Side-chain swaps in a minibinder against a dehydratase small subunit

The target is the 3-isopropylmalate/(R)-2-methylmalate dehydratase small subunit from Pseudomonadota.

Target sequence: MPDGIPDTFIWALRGRCYKLGDDVPHPDGVIPAHFVTAREMDPQVLVPHLFEATDPGFSSRCQPGDLIVTGRNFGTGPKGNGYIAMHALGLGLLCESMSVQAYRAAICTGLRVLSPCPGITALCETGEDIAIDFLTGVFTNHTRGTTATFAPVPAALRELIAQGGNAGWLEHWWRQRSATTTDNTGAALAT

Starting binder sequence: SSNLTPIEREERAKKIVEKGVFERLLSNDEVADIAGEDNQDIYNVWRWSSKILDDYLEKDYLQ

The two are predicted to dock like this:
């Protein structure tokens, strides 16, 4: 089982804002619909196509620490492999709101996400230099010299997110289990 | 002991993850069916992590 939050896990991100509107559908709005239908899970396959319909080549230009900022009801419709691509690119996500099921899918992938962030879309525009501390909820727009505070990542979810979400917990476990499958369970060979 | 190879264990775990990402957090029966008796610990890990998330979503997210 994973133990605590790794020392290398980063809760404070700073990067460029990529702002989207309300009701962005997960199919085509986040990741091409055919990957959703096929249930593609491989980050190497998904990453080049993140936001392809709205901003072709986004994934080749973005940097770890960049922040996706969205309006209300982000990620509608069939879920949730666009969040795999965001997580793999080191992005954070800040939404005015998400449905319960969209939020669940994002957390399942280990994505650093805050929702709801009421009023966040009025605080930034695409291209601005912004920061968020997911543990304190403190948002800073360095381009404008402004700050705001949103509800932080709930304490109950912090270890789960830091370990890569429900998916990461399972992956961590099966890798340990594979290393010890000889049933030599005394001083287990797992690391 | 287990009849599954490491590759087969990984494939079953990936299927559990796939359903969690695309559908919902799986019921205990669904996870057990996919994991098999030889993977009971993988069933317990998924159930525990799912409970953490489900409890938050049910009690707090929409409040």
């Amino acid at each position: 089982m994973p133990d605590g939050i790794p020392d290398t896990f980063i809760w404070a991100l700073r990067g460029r804002c990529y702002k989207l509107g309300d009701d962005v559908p997960h199919p085509d709005g986040v990741i091409p619909a055919h990957f959703v239908t096929a249930r593609e899970m491989d980050p190497q396959v998904l990453v080049p196509h993140l936001f392809e319909a709205t901003d072709p080549g986004f994934s080749s230009r973005c940097q770890p620490g960049d922040l996706i900022v969205t309006g209300r009801n982000f990620g509608t419709g069939p879920k949730g492999n666009g969040y795999i691509a965001m997580h793999a690119l080191g992005l954070g996500l800040l939404c005015e709101s998400m449905s319960v099921q969209a939020y669940r899918a994002a957390i399942c992938t280990g994505l650093r996400v805050l929702s709801p962030c009421p009023g966040i879309t009025a605080l930034c525009e695409t291209g601005e230099d912004i920061a968020i501390d997911f543990l304190t909820g403190v948002f800073t727009n360095h381009t404008r010299g402004t700050t705001a505070t949103f509800a932080p990542v709930p304490a109950a979810l912090r270890e789960l997110i830091a370990q890569g979400g429900n998916a990461g917990w399972l992956e961590h476990w099966w890798r340990q289990r594979s290393a010890t499958t000889t049933d030599n369970t005394g001083a287990a060979l797992a690391t | 002991s287990s009849n599954l190879t490491p590759i087969e264990r990984e494939e079953r775990a990936k299927k559990i993850v796939e359903k969690g990402v695309f559908e919902r957090l799986l019921s205990n029966d669904e996870v057990a069916d996919i994991a098999g008796e030889d993977n009971q610990d993988i069933y317990n890990v998924w159930r525990w992590s799912s409970k953490i998330l489900d409890d938050y979503l049910e009690k707090d997210y929409l409040q």

All structures and binding outcomes here are computed predictions, not laboratory measurements.

1. I7E/F22K replaces binder Ile7, which has no stable target contact, and Phe22, which rests against target Val36, Arg39, Met41, Lys79 and Asn81. This design is predicted to bind much more tightly than the start and becomes the working design. Lys22 only grazes target Met41, but the binder shifts: its Glu10 forms a salt bridge with target Arg177, and its Val17 and Val21 reach target Trp174 and Glu171, respectively. The new seating probably explains the gain, though neither swap is isolated.

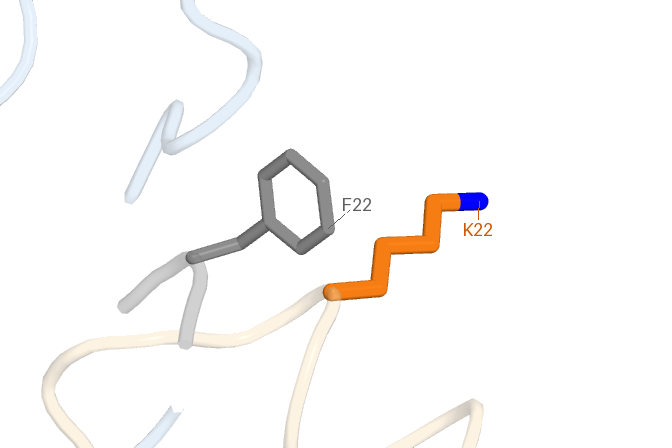
F22K, with the old binder laid onto the new pose, the old side chain gray and the new orange; target residues, blue in other close-ups, are too distant to draw. Here and below, any dashes link polar atoms that lie close in one sampled model; the text goes by what most predictions agree on, which may be fewer bonds.

2. L26D/N44W/V45F changes binder Leu26, which brushes target Arg39; Asn44, which has no steady partner; and Val45, which contacts target Leu170 and Trp173. The predicted effect on binding is strongly unfavorable, and the binder cannot be placed reliably. Phenylalanine may crowd the target helix, but the other swaps could also be responsible.

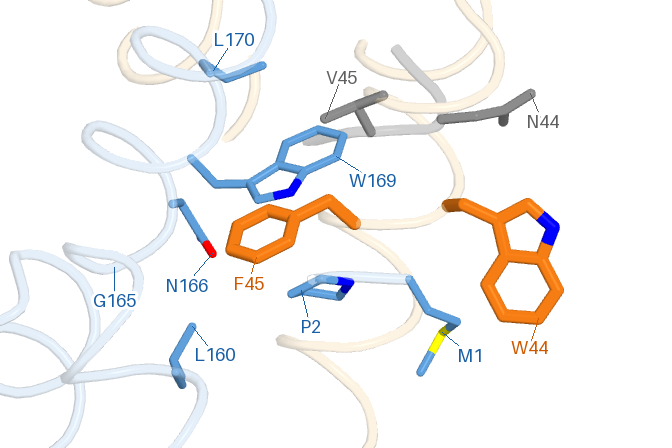
V45F and N44W near target Leu160, Asn166, Trp169 and Leu170.

3. A13I enlarges binder Ala13, which lies in the first helix against target Trp174. The modelled variant binds far less favorably than the working design. No dependable pose emerges, suggesting that the space beside the tryptophan fits a methyl group but not a branched side chain.

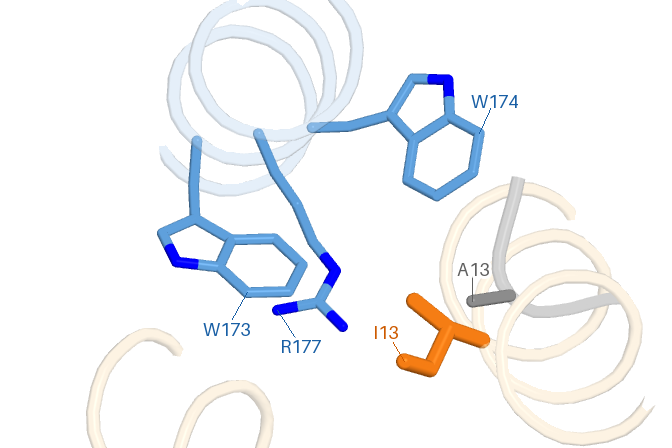
A13I beside target Trp173, Trp174 and Arg177.

4. R24F/I42L/L53Y alters binder Arg24, which hydrogen-bonds to the backbone of target Met41 and touches target Met41, Pro43 and Ile84. In the binder's third helix, Ile42 meets target Leu170 and Trp173, while Leu53 sits among target Arg104, Ile107, Leu157 and Leu160. Predicted binding drops sharply. The placement is uncertain, so contacts cannot show which swap does the damage.

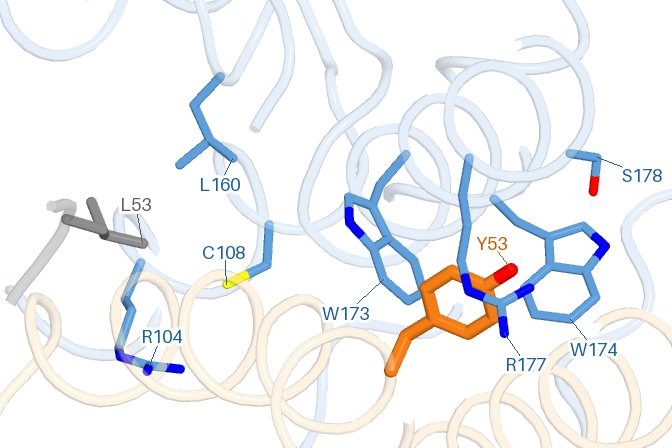
L53Y, with the variant laid onto the earlier pose, and target residues including Arg104, Cys108 and Leu160.

5. S49L replaces binder Ser49, which hydrogen-bonds to target Asn166 and lies against target Trp169. Judged against the working design, the predicted effect is a large reduction in binding, with no reliable pose. Leucine's side chain cannot make that hydrogen bond and is probably too bulky here.

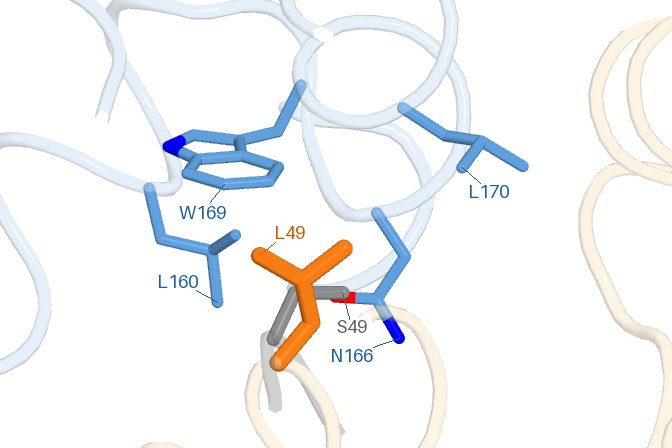
S49L among target Leu160, Asn166, Trp169 and Leu170.

6. V45F/L53Y puts aromatic rings at binder Val45, next to target Leu170 and Trp173, and at binder Leu53, next to target Arg104, Ile107, Leu157 and Leu160. Computed binding worsens greatly, and the arrangement of the complex is unresolved. Either ring may overfill a site suited to a smaller aliphatic group.

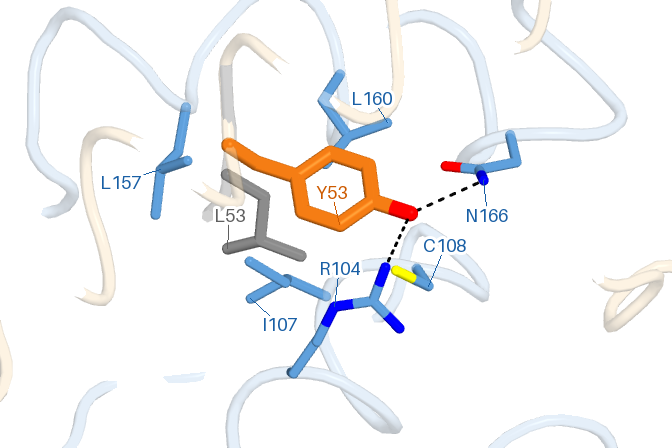
L53Y with target Arg104, Ile107, Leu157 and Leu160.

7. K22F/V45W/W46S changes binder Lys22, which grazes target Met41; Val45, which touches target Leu170 and Trp173; and Trp46, which covers target Asn166, Ala167 and Leu170. The design is predicted to bind much more loosely. Phe22 does not recover its starting contacts. Trp45 reaches target Pro2, Leu160, Gln163 and Trp169 and hydrogen-bonds to target Asn166, but Ser46 has no lasting partner, and binder Val17 leaves target Leu170. Uncovering that leucine plausibly outweighs the added contacts.

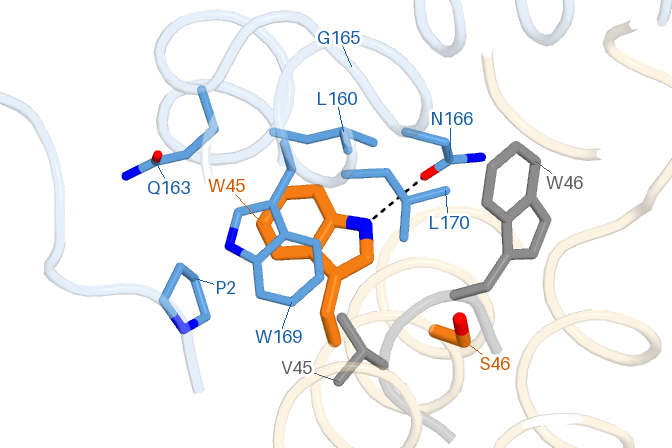
V45W and W46S near target Leu160, Asn166, Trp169 and Leu170.

8. L53Y alone replaces the binder leucine seated among target Arg104, Ile107, Leu157 and Leu160. The predicted effect is strongly unfavorable, with no trustworthy pose. Tyrosine is probably too large and polar for this mostly hydrophobic pocket, which could suffice to explain designs 4 and 6.

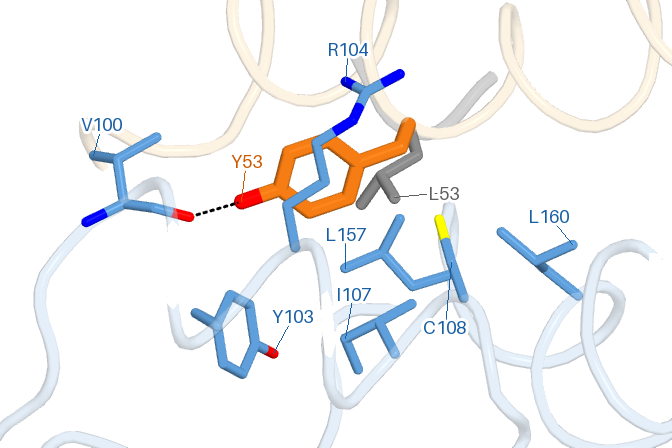
L53Y amid target Tyr103, Arg104, Ile107, Leu157 and Leu160.

9. L25F/S49A/Y61F changes binder Leu25, which touches target Met41, Gly80 and Ile84; Ser49, which hydrogen-bonds to target Asn166; and Tyr61, which hydrogen-bonds to target Ser115 and the Met98 backbone. The modelled variant binds far less favorably than the working design. Phe25 adds target Thr109, and Ala49 and Phe61 stay packed but lose their hydrogen bonds. Binder Arg24 also loses its bond to target Met41. The missing polar contacts are a likely cause, though no single swap can be blamed.

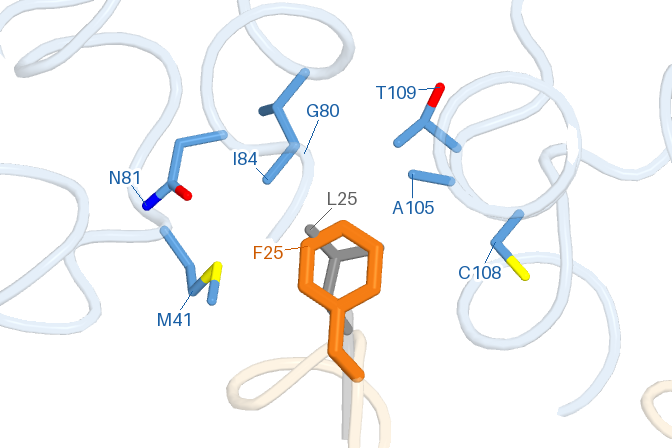
L25F with target Met41, Gly80, Ile84 and Thr109.

10. L25P/Y61F/L62G alters the binder's loops, where Leu25 meets target Met41, Gly80 and Ile84, Tyr61 bonds to target Met98 and Ser115, and Leu62 touches target Val100. Predicted binding drops steeply, and the binder finds no clear position. Proline restricts the backbone, glycine loosens it and phenylalanine lacks the hydroxyl, so each may contribute.

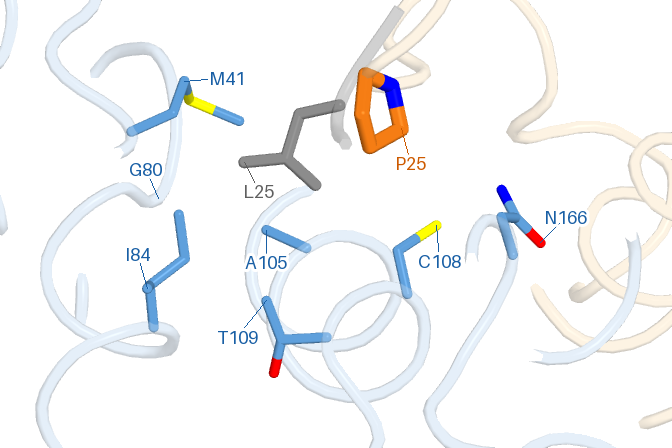
L25P near target Met41, Gly80, Ile84 and Thr109.

11. A13I/R24E/V45I replaces binder Ala13, against target Trp174; Arg24, against target Met41, Pro43 and Ile84; and Val45, against target Leu170 and Trp173. The computed effect is a large reduction in binding, without a dependable pose. Since A13I does this alone, the result says little about the other swaps.

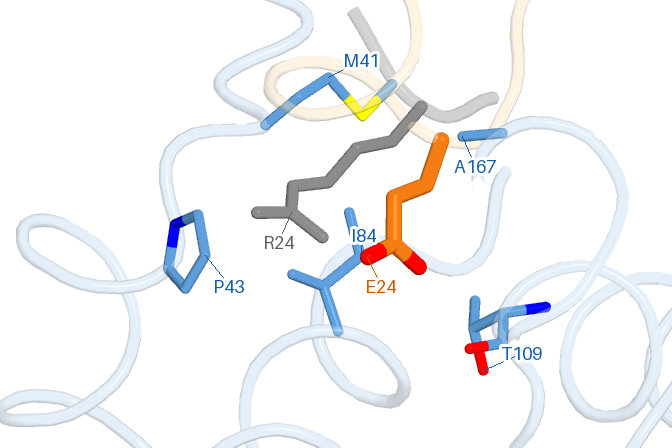
R24E near target Met41, Pro43 and Ile84.

12. G20I/R24M/S49N changes binder Gly20, which skims target Ala167 and Leu170; Arg24, bonded to the target Met41 backbone; and Ser49, bonded to target Asn166. Predicted binding improves, and this becomes the working design. Ile20 now rests on target Leu170, Met24 on target Ile84, and Asn49 on target Leu160 and Trp169. Binder Asp41 gains a salt bridge with target Arg177. Added hydrophobic packing may more than repay the lost hydrogen bonds.

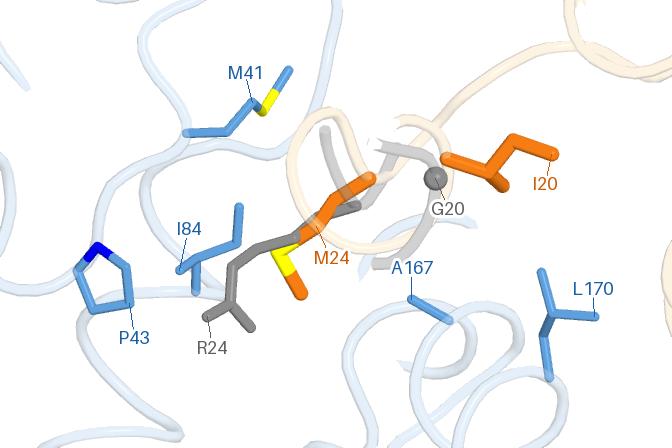
R24M and G20I with target Met41, Ile84, Ala167 and Leu170.

13. K14F/E30Q/L53A replaces binder Lys14, against target Trp174; Glu30, salt-bridged to target Arg39; and Leu53, in the pocket around target Ile107 and Leu157. The design is predicted to bind much more loosely, and its placement is uncertain. Neutralizing the glutamate and underfilling the pocket are both plausible costs, inseparable here from the effect of K14F.

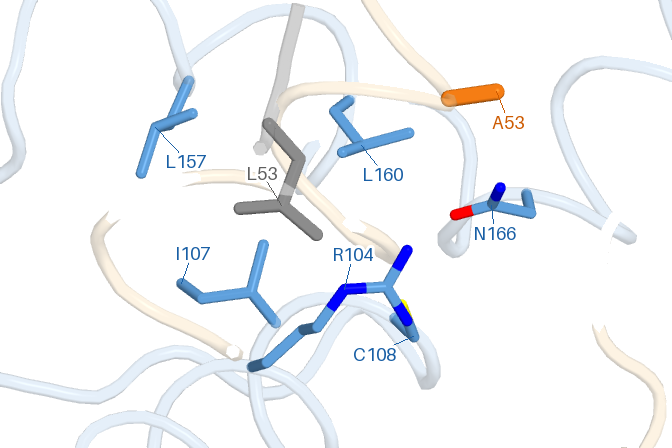
L53A, with the variant laid onto the earlier pose, near target Arg104, Ile107, Leu157 and Leu160.

14. V21I lengthens binder Val21, which touches target Glu171. The predicted effect is neutral, and the swap is not kept. Ile21 meets the same glutamate, so the extra carbon apparently finds nothing more to bury.

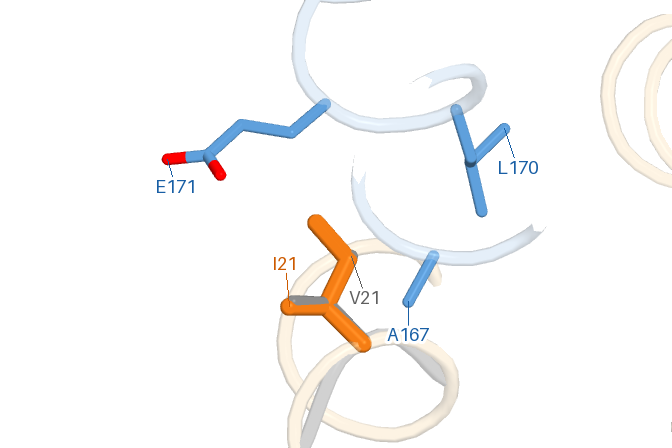
V21I beside target Ala167, Leu170 and Glu171.

15. N49S restores serine at binder Asn49, which lies against target Leu160 and Trp169. The modelled variant binds more favorably and becomes the working design. Ser49 takes over hydrogen bonding to target Asn166 from binder Ser50, while binder Trp46 and Ile52 regain target Leu170 and Trp169, respectively. The small hydroxyl side chain probably lets the helix seat better. By implication, the gain in design 12 comes from G20I, R24M or both.

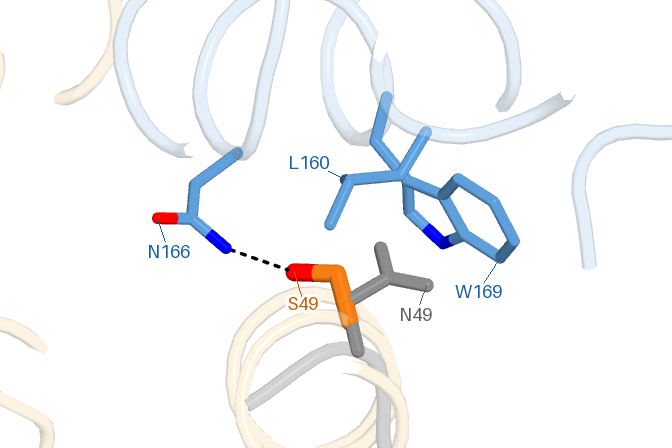
N49S with target Leu160, Asn166 and Trp169.

16. L26E/D41E changes binder Leu26, which brushes target Arg39, and Asp41, which touches target Trp173. Predicted binding drops sharply. Glu26 and Glu41 form salt bridges with target Lys79 and Arg177, respectively, but binder Leu25 loses target Met41, Gly80 and Thr109. The ion pairs seem a poor trade for that loop packing.

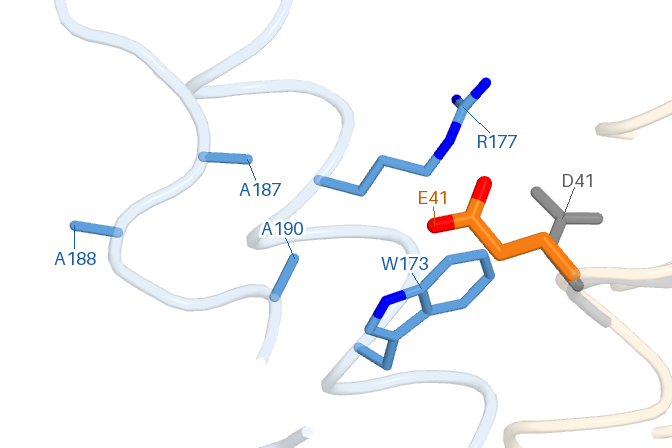
D41E near target Trp173 and Arg177.

17. M24Q/N44E/W48K replaces binder Met24, against target Ile84 and Ala167; Asn44, without a steady partner; and Trp48, against target Trp169. The predicted effect is about neutral, and the working design stands. Gln24 keeps target Ile84, while Glu44 and Lys48 make no lasting contact. Neither the methionine nor this tryptophan appears essential, unless opposing effects cancel.

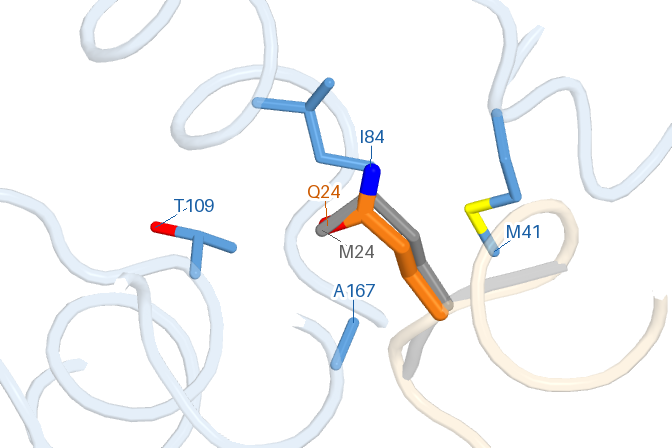
M24Q near target Met41, Ile84, Thr109 and Ala167.

18. N44V/L57F changes binder Asn44, which has no stable contact, and Leu57, which meets target Val100, Tyr103 and Arg104. Computed binding worsens greatly. Val44 remains unengaged and Phe57 keeps the same neighbors, but binder Trp46 loses target Ala167, Leu53 loses target Leu157, and Tyr61 loses its bond to target Met98. The ring may wedge the helix away, although N44V could contribute.

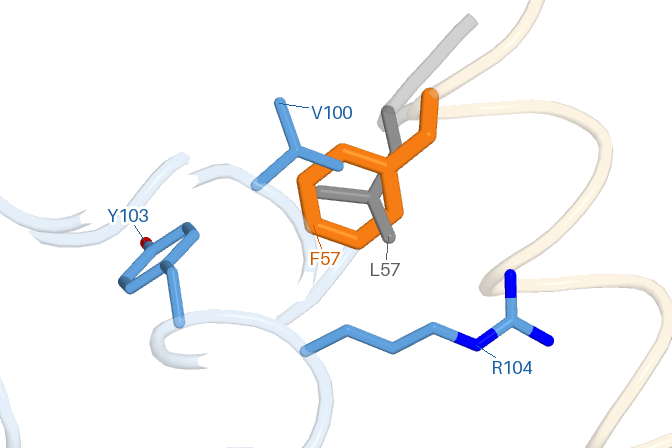
L57F against target Val100, Tyr103 and Arg104.

The best overall is design 15, which carries I7E/G20I/F22K/R24M. It is predicted to bind far better than the start, with a confidently modelled interface.

Final binder sequence: SSNLTPEEREERAKKIVEKIVKEMLLSNDEVADIAGEDNQDIYNVWRWSSKILDDYLEKDYLQ

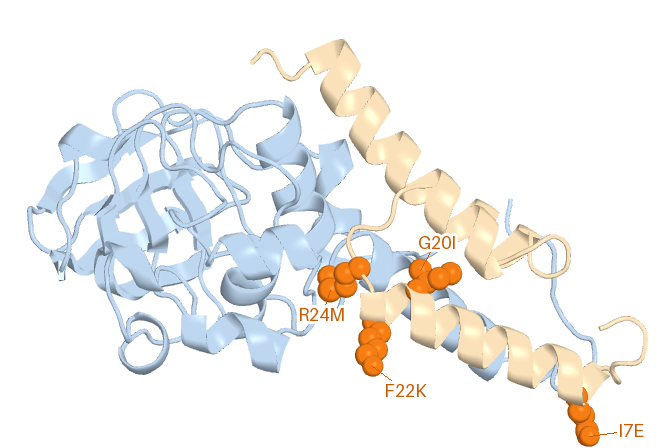
The final complex, with the target pale blue, the binder pale orange and side chains that differ from the start as orange spheres.

The predictions favor a binder that closely covers target Trp169, Leu170, Trp173 and Trp174. The binder's first helix does this with a small Ala13 and aliphatic Val17 and Ile20, and its third with Ile42, Val45 and Trp46. Leucine suits binder position 53, in the pocket of target Arg104, Ile107, Leu157 and Leu160, and probably positions 25 and 57 too. Hydroxyl groups appear useful at binder Ser49, for target Asn166, and, less directly shown, at binder Tyr61, for target Met98 and Ser115. Binder Glu10, Glu30 and Asp54 pair with target Arg177, Arg39 and Arg104, respectively, while binder positions 21, 24, 44 and 48 accept some variation.

The predictions most clearly disfavor added bulk at binder positions 13, 49 and 53. Combined swaps also argue against aromatic rings at 45 or 57, shrinking 46 or 53, and adding salt bridges at the expense of hydrophobic packing.